The target was a bacterial DUF4252 domain-containing protein.

Target sequence: MKLNALILTIAMLPAVAAGAQEGLSVNGLFNGPYRDNVHATETVISGSGLQEYNLSVYHSLTLSGMSDEVPVFEAAVLKDAAGALDKEVAFRNGRLYYGYYTLKPMSDGELNRYLFYLNQHAVGKDKLILIYIEGKAGRADVKKMLKK

Starting minibinder: QEADSRSDFLEIIDLVQDFHLDFDPDNPEEDLDDFRRQLEELLKNSTDPDFSLRMIFSVRGPDGEVRRYEFDITVSSDSD

Structure prediction before any mutation:
């Protein structure tokens, strides 16, 4: 058995402007405006080990409260979804509640791109969730990572 | 201890999603400590492939100053 090592580093960092969502409207949501916001959490999972799962990146952004941001997120998601290869959606009271999209490929065309959106404000909860996933994995396998 | 690395990865994703969904801006350190403990327990006997996980969030202190944190978690077969 190999020894697994867990390395945790806590540091104050400048804003990081990087993202796998190039060419998408949601790129502007993931890569800038919320990183100094106390109501925002962001997780990036990457690295060569993801190849075993047929993934290149998992990028999650969640806002707690901040319901005024819902129209901004919805507009970006719907714009990126306009050319989607596959959609699974639900609307509530004229608002996008849930969206799971297979986005059209990047110009190089090699990797699948998936976008997940959940607006809990539509059901009286306080989270606004955006998850971007990129890799060779198929839609059904990626859906397992979206938990609920 | 489990040989199914795909199952362990899905459990890590579940923990990450739980952190996001349960995050309380008024007490972020407790949420992080809980996440650390659960992740360490999950990885104790893991044979997962190498990967890195970066979590980013901000904390407002009692003086009103906002501090940004980035947590880098590396799972590897070798110690640094």
């Amino acid at each position: 058995m190999k020894l697994n090592a867990l390395i945790l580093t806590i540091a104050m960092l400048p804003a990081v402007a990087a993202g796998a969502q190039e060419g998408l409207s949601v790129n502007g949501l993931f890569n800038g405006p919320y990183r100094d916001n106390v109501h925002a959490t962001e997780t990036v999972i990457s690295g060569s080990g993801l190849q075993e799962y047929n993934l290149s990146v998992y990028h999650s952004l969640t806002l707690s409260g901040m319901s005024d941001e819902v129209p901004v997120f919805e507009a970006a998601v719907l714009k990126d979804a306009a050319g989607a290869l596959d959609k699974e959606v639900a609307f509530r009271n004229g608002r996008l509640y849930y969206g799971y999209y297979t986005l059209k490929p990047m110009s190089d065309g090699e990797l699948n791109r998936y976008l997940f959106y959940l607006n809990q404000h539509a059901v009286g909860k306080d989270k606004l969730i955006l998850i971007y996933i990129e890799g060779k994995a198929g839609r059904a396998d990626v859906k397992k990572m979206l938990k609920k | 201890q489990e040989a199914d690395s795909r199952s362990d990865f899905l459990e890590i994703i579940d923990l990450v999603q739980d952190f996001h969904l349960d995050f309380d801006p008024d007490n972020p350190e407790e949420d992080l400590d809980d996440f650390r403990r659960q992740l360490e327990e999950l990885l104790k006997n893991s044979t997962d492939p190498d990967f890195s996980l970066r979590m980013i969030f901000s904390v407002r202190g009692p003086d009103g100053e906002v501090r940004r944190y980035e947590f880098d978690i590396t799972v590897s077969s070798d110690s640094d």

All structures and binding outcomes below were derived from computed models rather than measured.

The first step, R6F/E70D/T74D/S76L, included binder strand residue Glu70, which had a backbone hydrogen bond to target Ala11 and packed on Leu13; the other three only grazed the target. Predicted affinity stood about level with that of the parent sequence, which was kept. Phe6 packed on target Tyr53, Asp141 and Met145, but Asp70 lost the hydrogen bond, so gains and losses may have cancelled.

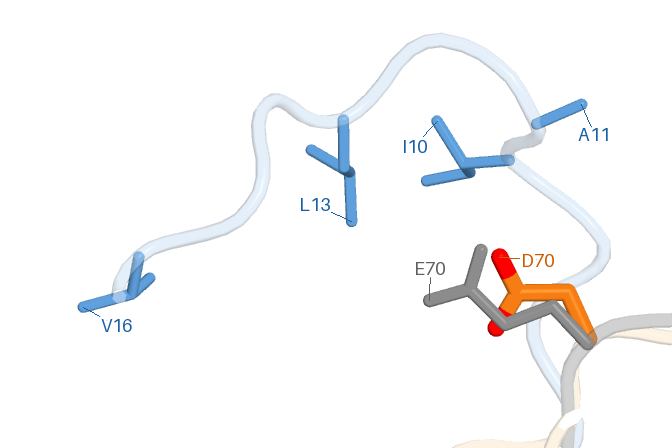
E70D near target Ile10, Ala11, Leu13 and Val16, with the old side chain gray, the new one orange and target residues blue. These views use one predicted model apiece and draw its polar contacts as dashes; some don't hold up in repeat predictions, and the text doesn't count them.

F71L/T74V altered the binder's second strand, where Phe71 packed on target Ile10 and Thr74 made only glancing contact. With these mutations, predicted binding weakened, and they were dropped. Leu71 lay against target Leu8 instead, perhaps covering less nonpolar surface than the ring had.

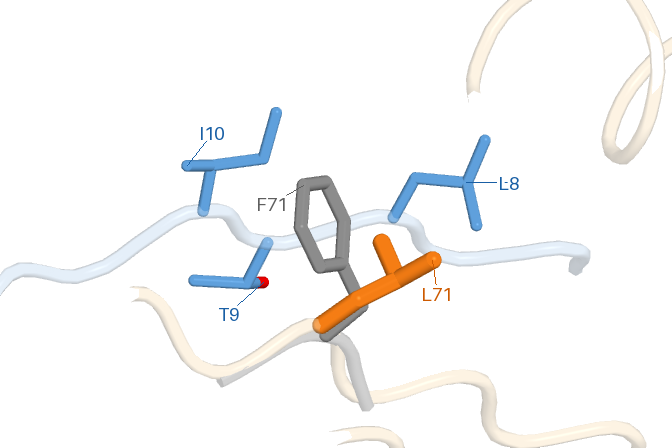
F71L with target Leu8, Thr9 and Ile10.

Next came V16T/S52E/I56Q/D72E. Binder Val16 packed on target Thr43, Ser52 and Ile56 paired through their backbones with target Ser46 and Glu42, and Asp72 was peripheral. Modelled binding got worse, so the parent sequence stayed. The strand pairing survived, but Gln56 lacked isoleucine's packing on Glu42, one possible cause.

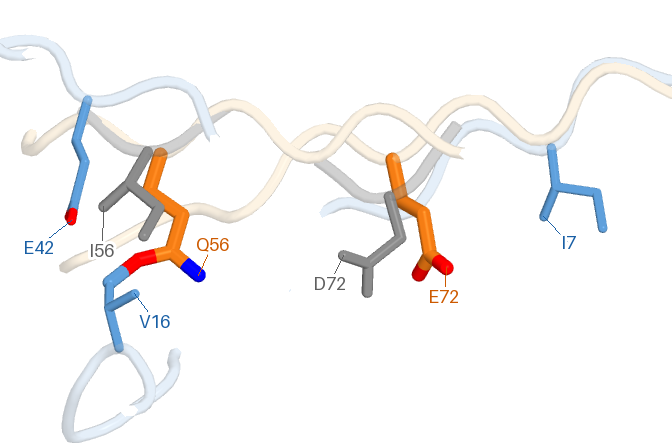
I56Q and D72E with target Ile7, Val16 and Glu42.

In H20R/S46M/R68I/S76A, binder helix residue His20 had hydrogen-bonded to target Thr41, Thr43 and Thr62, and binder Arg68 had packed on target Ala15 and Arg35. The other two sites had little or no contact. This variant was predicted to hold the target far more weakly and was discarded. Ile68 kept only Ala15, and Arg20 found no stable partner, suggesting that long, flexible arginine could not replace a compact imidazole among these hydroxyl groups.

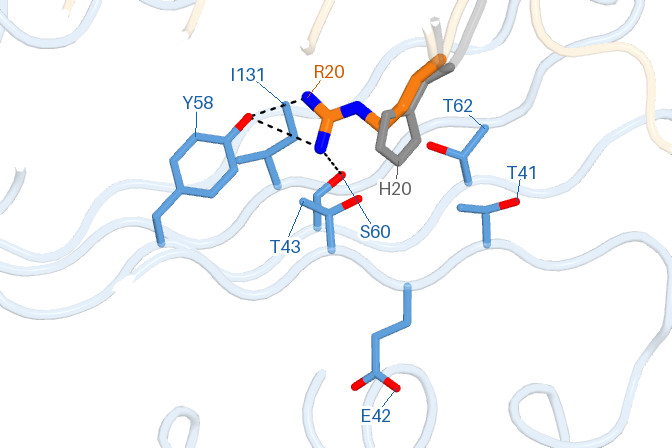
H20R with target Thr41, Glu42, Thr43, Tyr58, Ser60, Thr62 and Ile131.

S52R/R68E changed binder Ser52, paired with target Ser46, and binder Arg68, which lay near the like charge of target Arg35. The computed effect on binding was unfavorable, and neither mutation was retained. Glu68 packed on Arg35 without forming a salt bridge, while binder Phe23 lost its contacts with target Thr41 and Lys127. Removing the apparent repulsion was seemingly not enough.

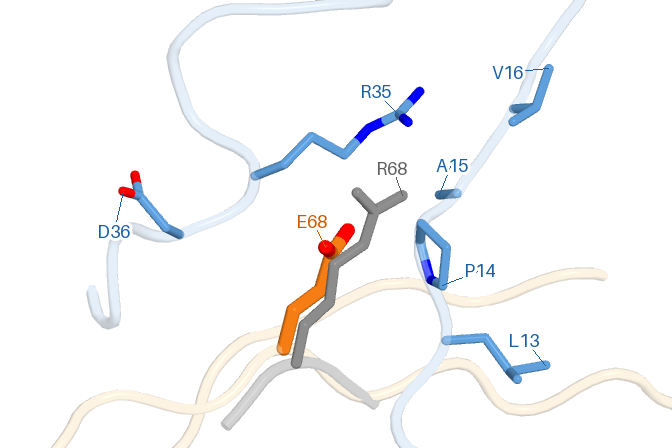
R68E with target Leu13, Pro14, Ala15, Val16, Arg35 and Asp36.

D14S/H20D/R60K/F71L revisited binder His20 in its threonine cluster and Phe71 on target Ile10, along with the lightly engaged Asp14 and Arg60. The binder bearing them underperformed the parent sequence in predicted binding and was set aside. Lys60 reached target Val38 and Leu71 met Leu6, but Asp20 made just a hydrogen bond to target Ser60. Aspartate was probably too short to reproduce the histidine network.

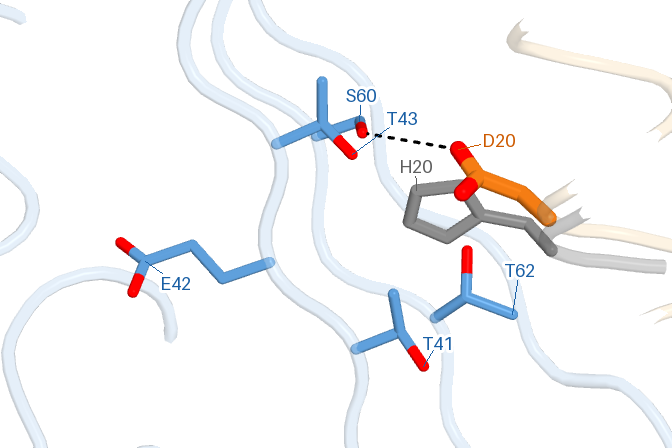
H20D with target Thr41, Glu42, Thr43, Ser60 and Thr62.

D18Q/F19L replaced binder helix residues Asp18, salt-bridged to target Lys147, and Phe19, packed on target Thr41. Predicted affinity fell below that of the parent sequence, which remained in place. Neither new residue held a contact, consistent with the loss of a charge and of aromatic reach.

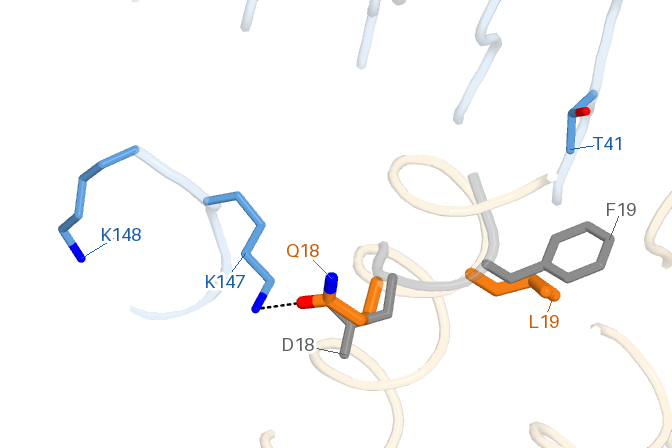
D18Q and F19L with target Thr41, Lys147 and Lys148.

E40Y/L53F involved binder Glu40, a helix residue against target Leu6, and Leu53, a strand residue against target Thr43 and Ile45. With this pair, modelled binding weakened, and it was not kept. Tyr40 only brushed Leu6, and Phe53 retained Ile45 alone. The rings may have fitted less well than the side chains they replaced.

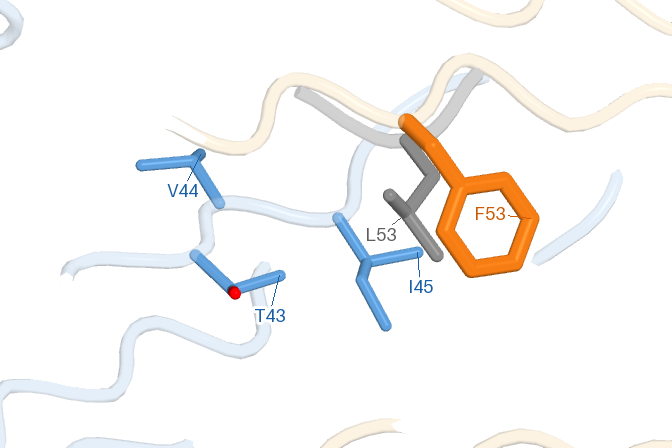
L53F with target Thr43, Val44 and Ile45.

I56R/E70D returned to binder Ile56, which paired with and packed on target Glu42, and Glu70, bonded to the backbone of target Ala11. Predicted binding got better, and this variant became the parent sequence. Arg56 kept the Glu42 contacts and formed a salt bridge to target Asp36, despite nearby Arg35, while binder Ser58 and Arg68 gained hydrogen bonds to the backbone of target Val38 and Asn37. Asp70 made little contact, so a cation beside the acidic residues was the likelier cause, though it was not tested alone.

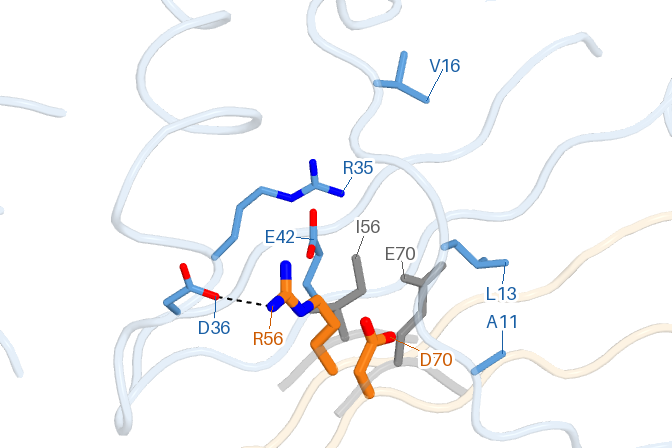
I56R and E70D with target Ala11, Leu13, Val16, Arg35, Asp36 and Glu42.

T74V/V75A affected the binder's second strand, where Thr74 now had a backbone hydrogen bond to target Ile7 and Val75 had no lasting contact. The target was expected to be held about equally tightly, so the parent sequence stood. Neither replacement engaged the target, suggesting that this end of the strand mattered little.

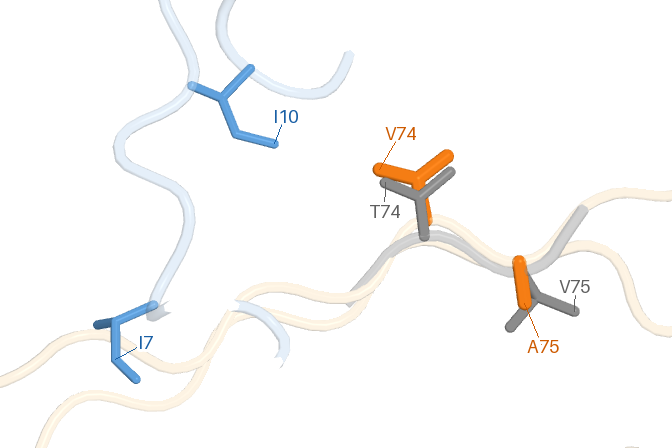
T74V and V75A with target Ile7 and Ile10.

L10A/V59I shortened binder helix residue Leu10, which packed on target Met145, and enlarged Val59, a strand residue without target contact. The predicted effect on binding was favorable, and both mutations were carried forward. Neither new residue touched the target steadily, and binder Gln17 lost its hydrogen bond to target Tyr58. The contacts did not explain the gain.

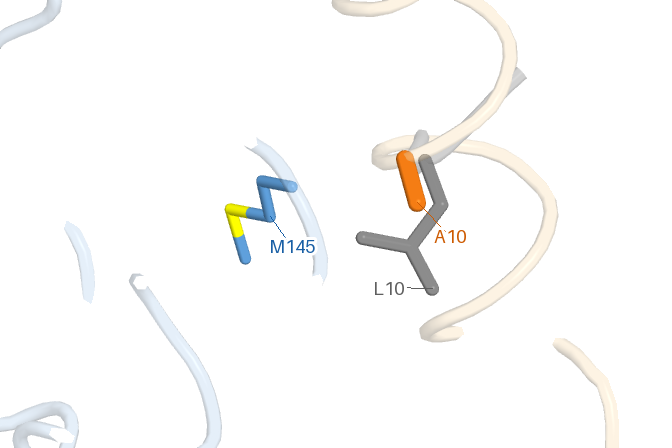
L10A with target Met145.

In F9I/K44R/D48L/F57Y, binder helix residue Phe9 had packed on target Ile45, Leu50, Tyr53 and Leu55. Binder Phe57 had skimmed target Ala40 and Thr41, and the other two had no stable contact. The resulting binder outperformed the parent sequence in modelled binding and replaced it. Ile9 retained only Tyr53, but binder Leu21 packed on target Ile129, Pro49 packed on Tyr53, and Phe23 regained its backbone bond to Lys127. The binder may have settled better overall, though no single mutation could be credited.

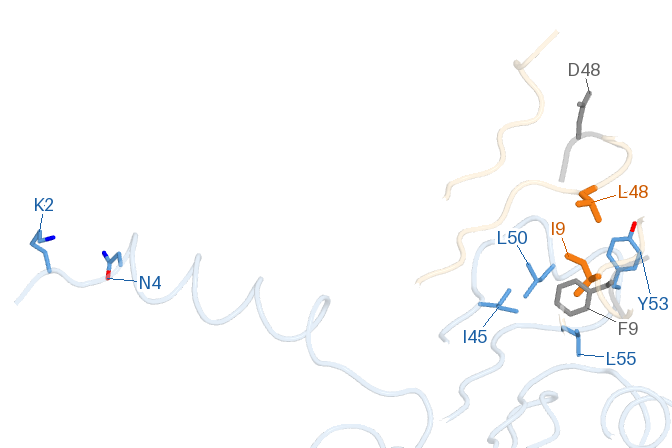
F9I and D48L with target Lys2, Asn4, Ile45, Leu50, Tyr53 and Leu55.

D72E/S76E changed a strand residue and a loop residue of the binder, neither in regular contact with the target. Predicted affinity stayed about level with that of the parent sequence, which was retained. Glu72 merely brushed target Leu6, Ile7 and Thr9, and Glu76 remained free, as might be expected at the periphery.

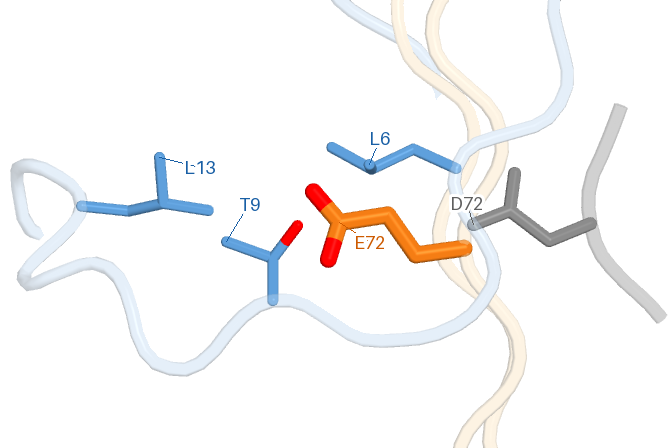
D72E with target Leu6, Thr9 and Leu13.

D8A/M55T/Y57L/R68I included binder Met55, packed on target Thr43, and Arg68, now hydrogen-bonded to the backbone of target Arg35, Asn37 and Ala40. Binder Asp8 and Tyr57 touched only lightly. With these mutations, predicted binding weakened, and they were rejected. The binder shifted on the target, with Thr55 hydrogen-bonding to Thr43 and Leu57 packing on Thr41. Isoleucine's side chain cannot donate hydrogen bonds, so loss of the Arg68 anchor plausibly contributed.

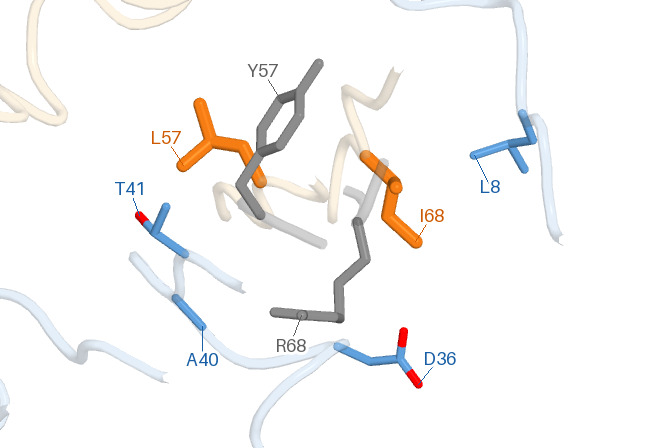
R68I and Y57L with target Leu8, Asp36, Ala40 and Thr41, the old binder laid onto the new pose.

I12G/F23A/S52D/M55Y altered binder Ile12, which grazed target Ile45, Phe23 and Ser52, whose backbones bonded to target Lys127 and Ser46, and Met55 on target Thr43. Computed binding got far worse, and the parent sequence was kept. No reliable placement emerged, so new contacts could not be read. Glycine may have loosened the helix, or tyrosine crowded the strand interface.

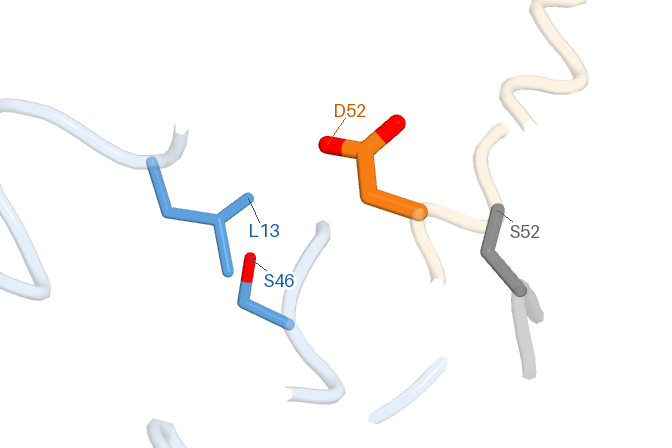
S52D with target Leu13 and Ser46.

S52V/S79D changed binder Ser52, paired with target Ser46, and Ser79, a loop residue without contact. The target was predicted to be held about as tightly as before, and the mutations were not adopted. Val52 preserved the backbone bond, as suits a strand-favoring residue, and Asp79 stayed unengaged.

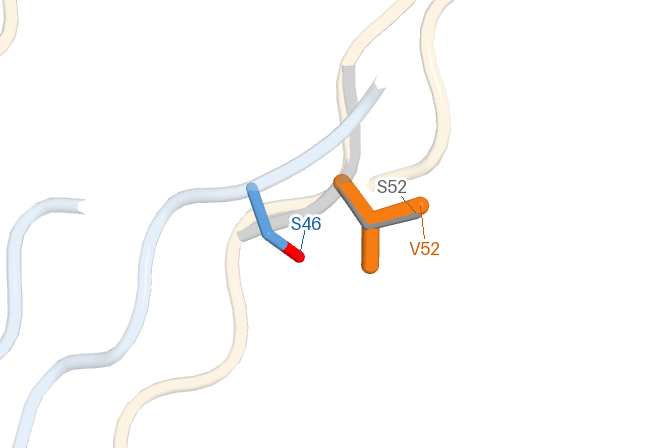
S52V with target Ser46.

In Q17R/D50E/M55P/R56Q, binder Gln17 had packed on target Ile131 and Leu146 and hydrogen-bonded to the Met145 backbone. Binder Asp50 had a backbone bond to target Gly49, Met55 lay on Thr43, and Arg56 was now salt-bridged to Glu42. The predicted effect on binding was strongly unfavorable, and the variant was discarded. The complex could not be modelled with confidence. Proline probably disrupted the pairing strand, and glutamine could not supply the charge at position 56, but these effects were not separated.

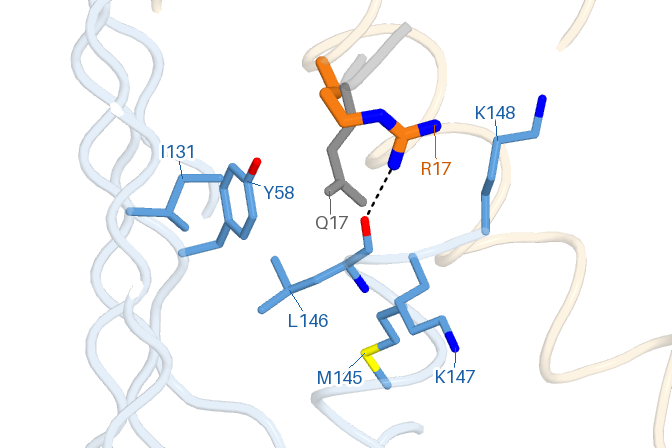
Q17R with target Tyr58, Ile131, Met145, Leu146, Lys147 and Lys148.

The best design combined I56R/E70D, L10A/V59I and F9I/K44R/D48L/F57Y. It had a confidently modelled interface and far better predicted binding than the starting minibinder.

Final sequence: QEADSRSDIAEIIDLVQDFHLDFDPDNPEEDLDDFRRQLEELLRNSTLPDFSLRMRYSIRGPDGEVRRYDFDITVSSDSD

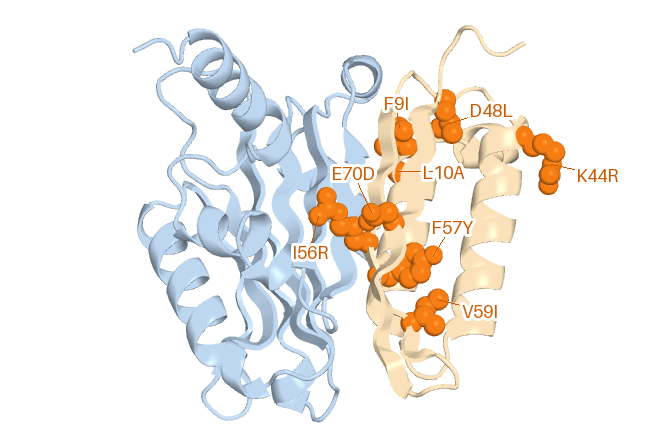
The whole final complex, with the target pale blue, the binder pale orange and side chains that differ from the start as orange spheres.

Overall, the predictions favored a binder strand pairing through positions 52, 54 and 56 with target Ser46, Val44 and Glu42, with Leu53 and Met55 packed on target Thr43. They favored arginine at binder position 56, beside target Asp36 and Glu42, and at 68, donating hydrogen bonds to the target backbone around Asn37. On the binder helix, the preferred design kept His20 among the target's threonines and Ser60, and Gln17 against the Met145 backbone. Nonpolar Ile9, Ile13, Val16, Phe19 and Leu21 lay on target Tyr53, Met145, Thr43, Thr41 and Ile129, respectively, while binder positions 72 and 74 to 76 appeared tolerant.

Because mutations always came in groups, the cautions are inferences. The predictions disfavored variants that replaced binder His20, Met55, Arg68 or Phe71, removed Asp18 and Phe19 together, put a charge at position 52 or a ring at 53, or introduced glycine into the contact helix or proline into the pairing strand.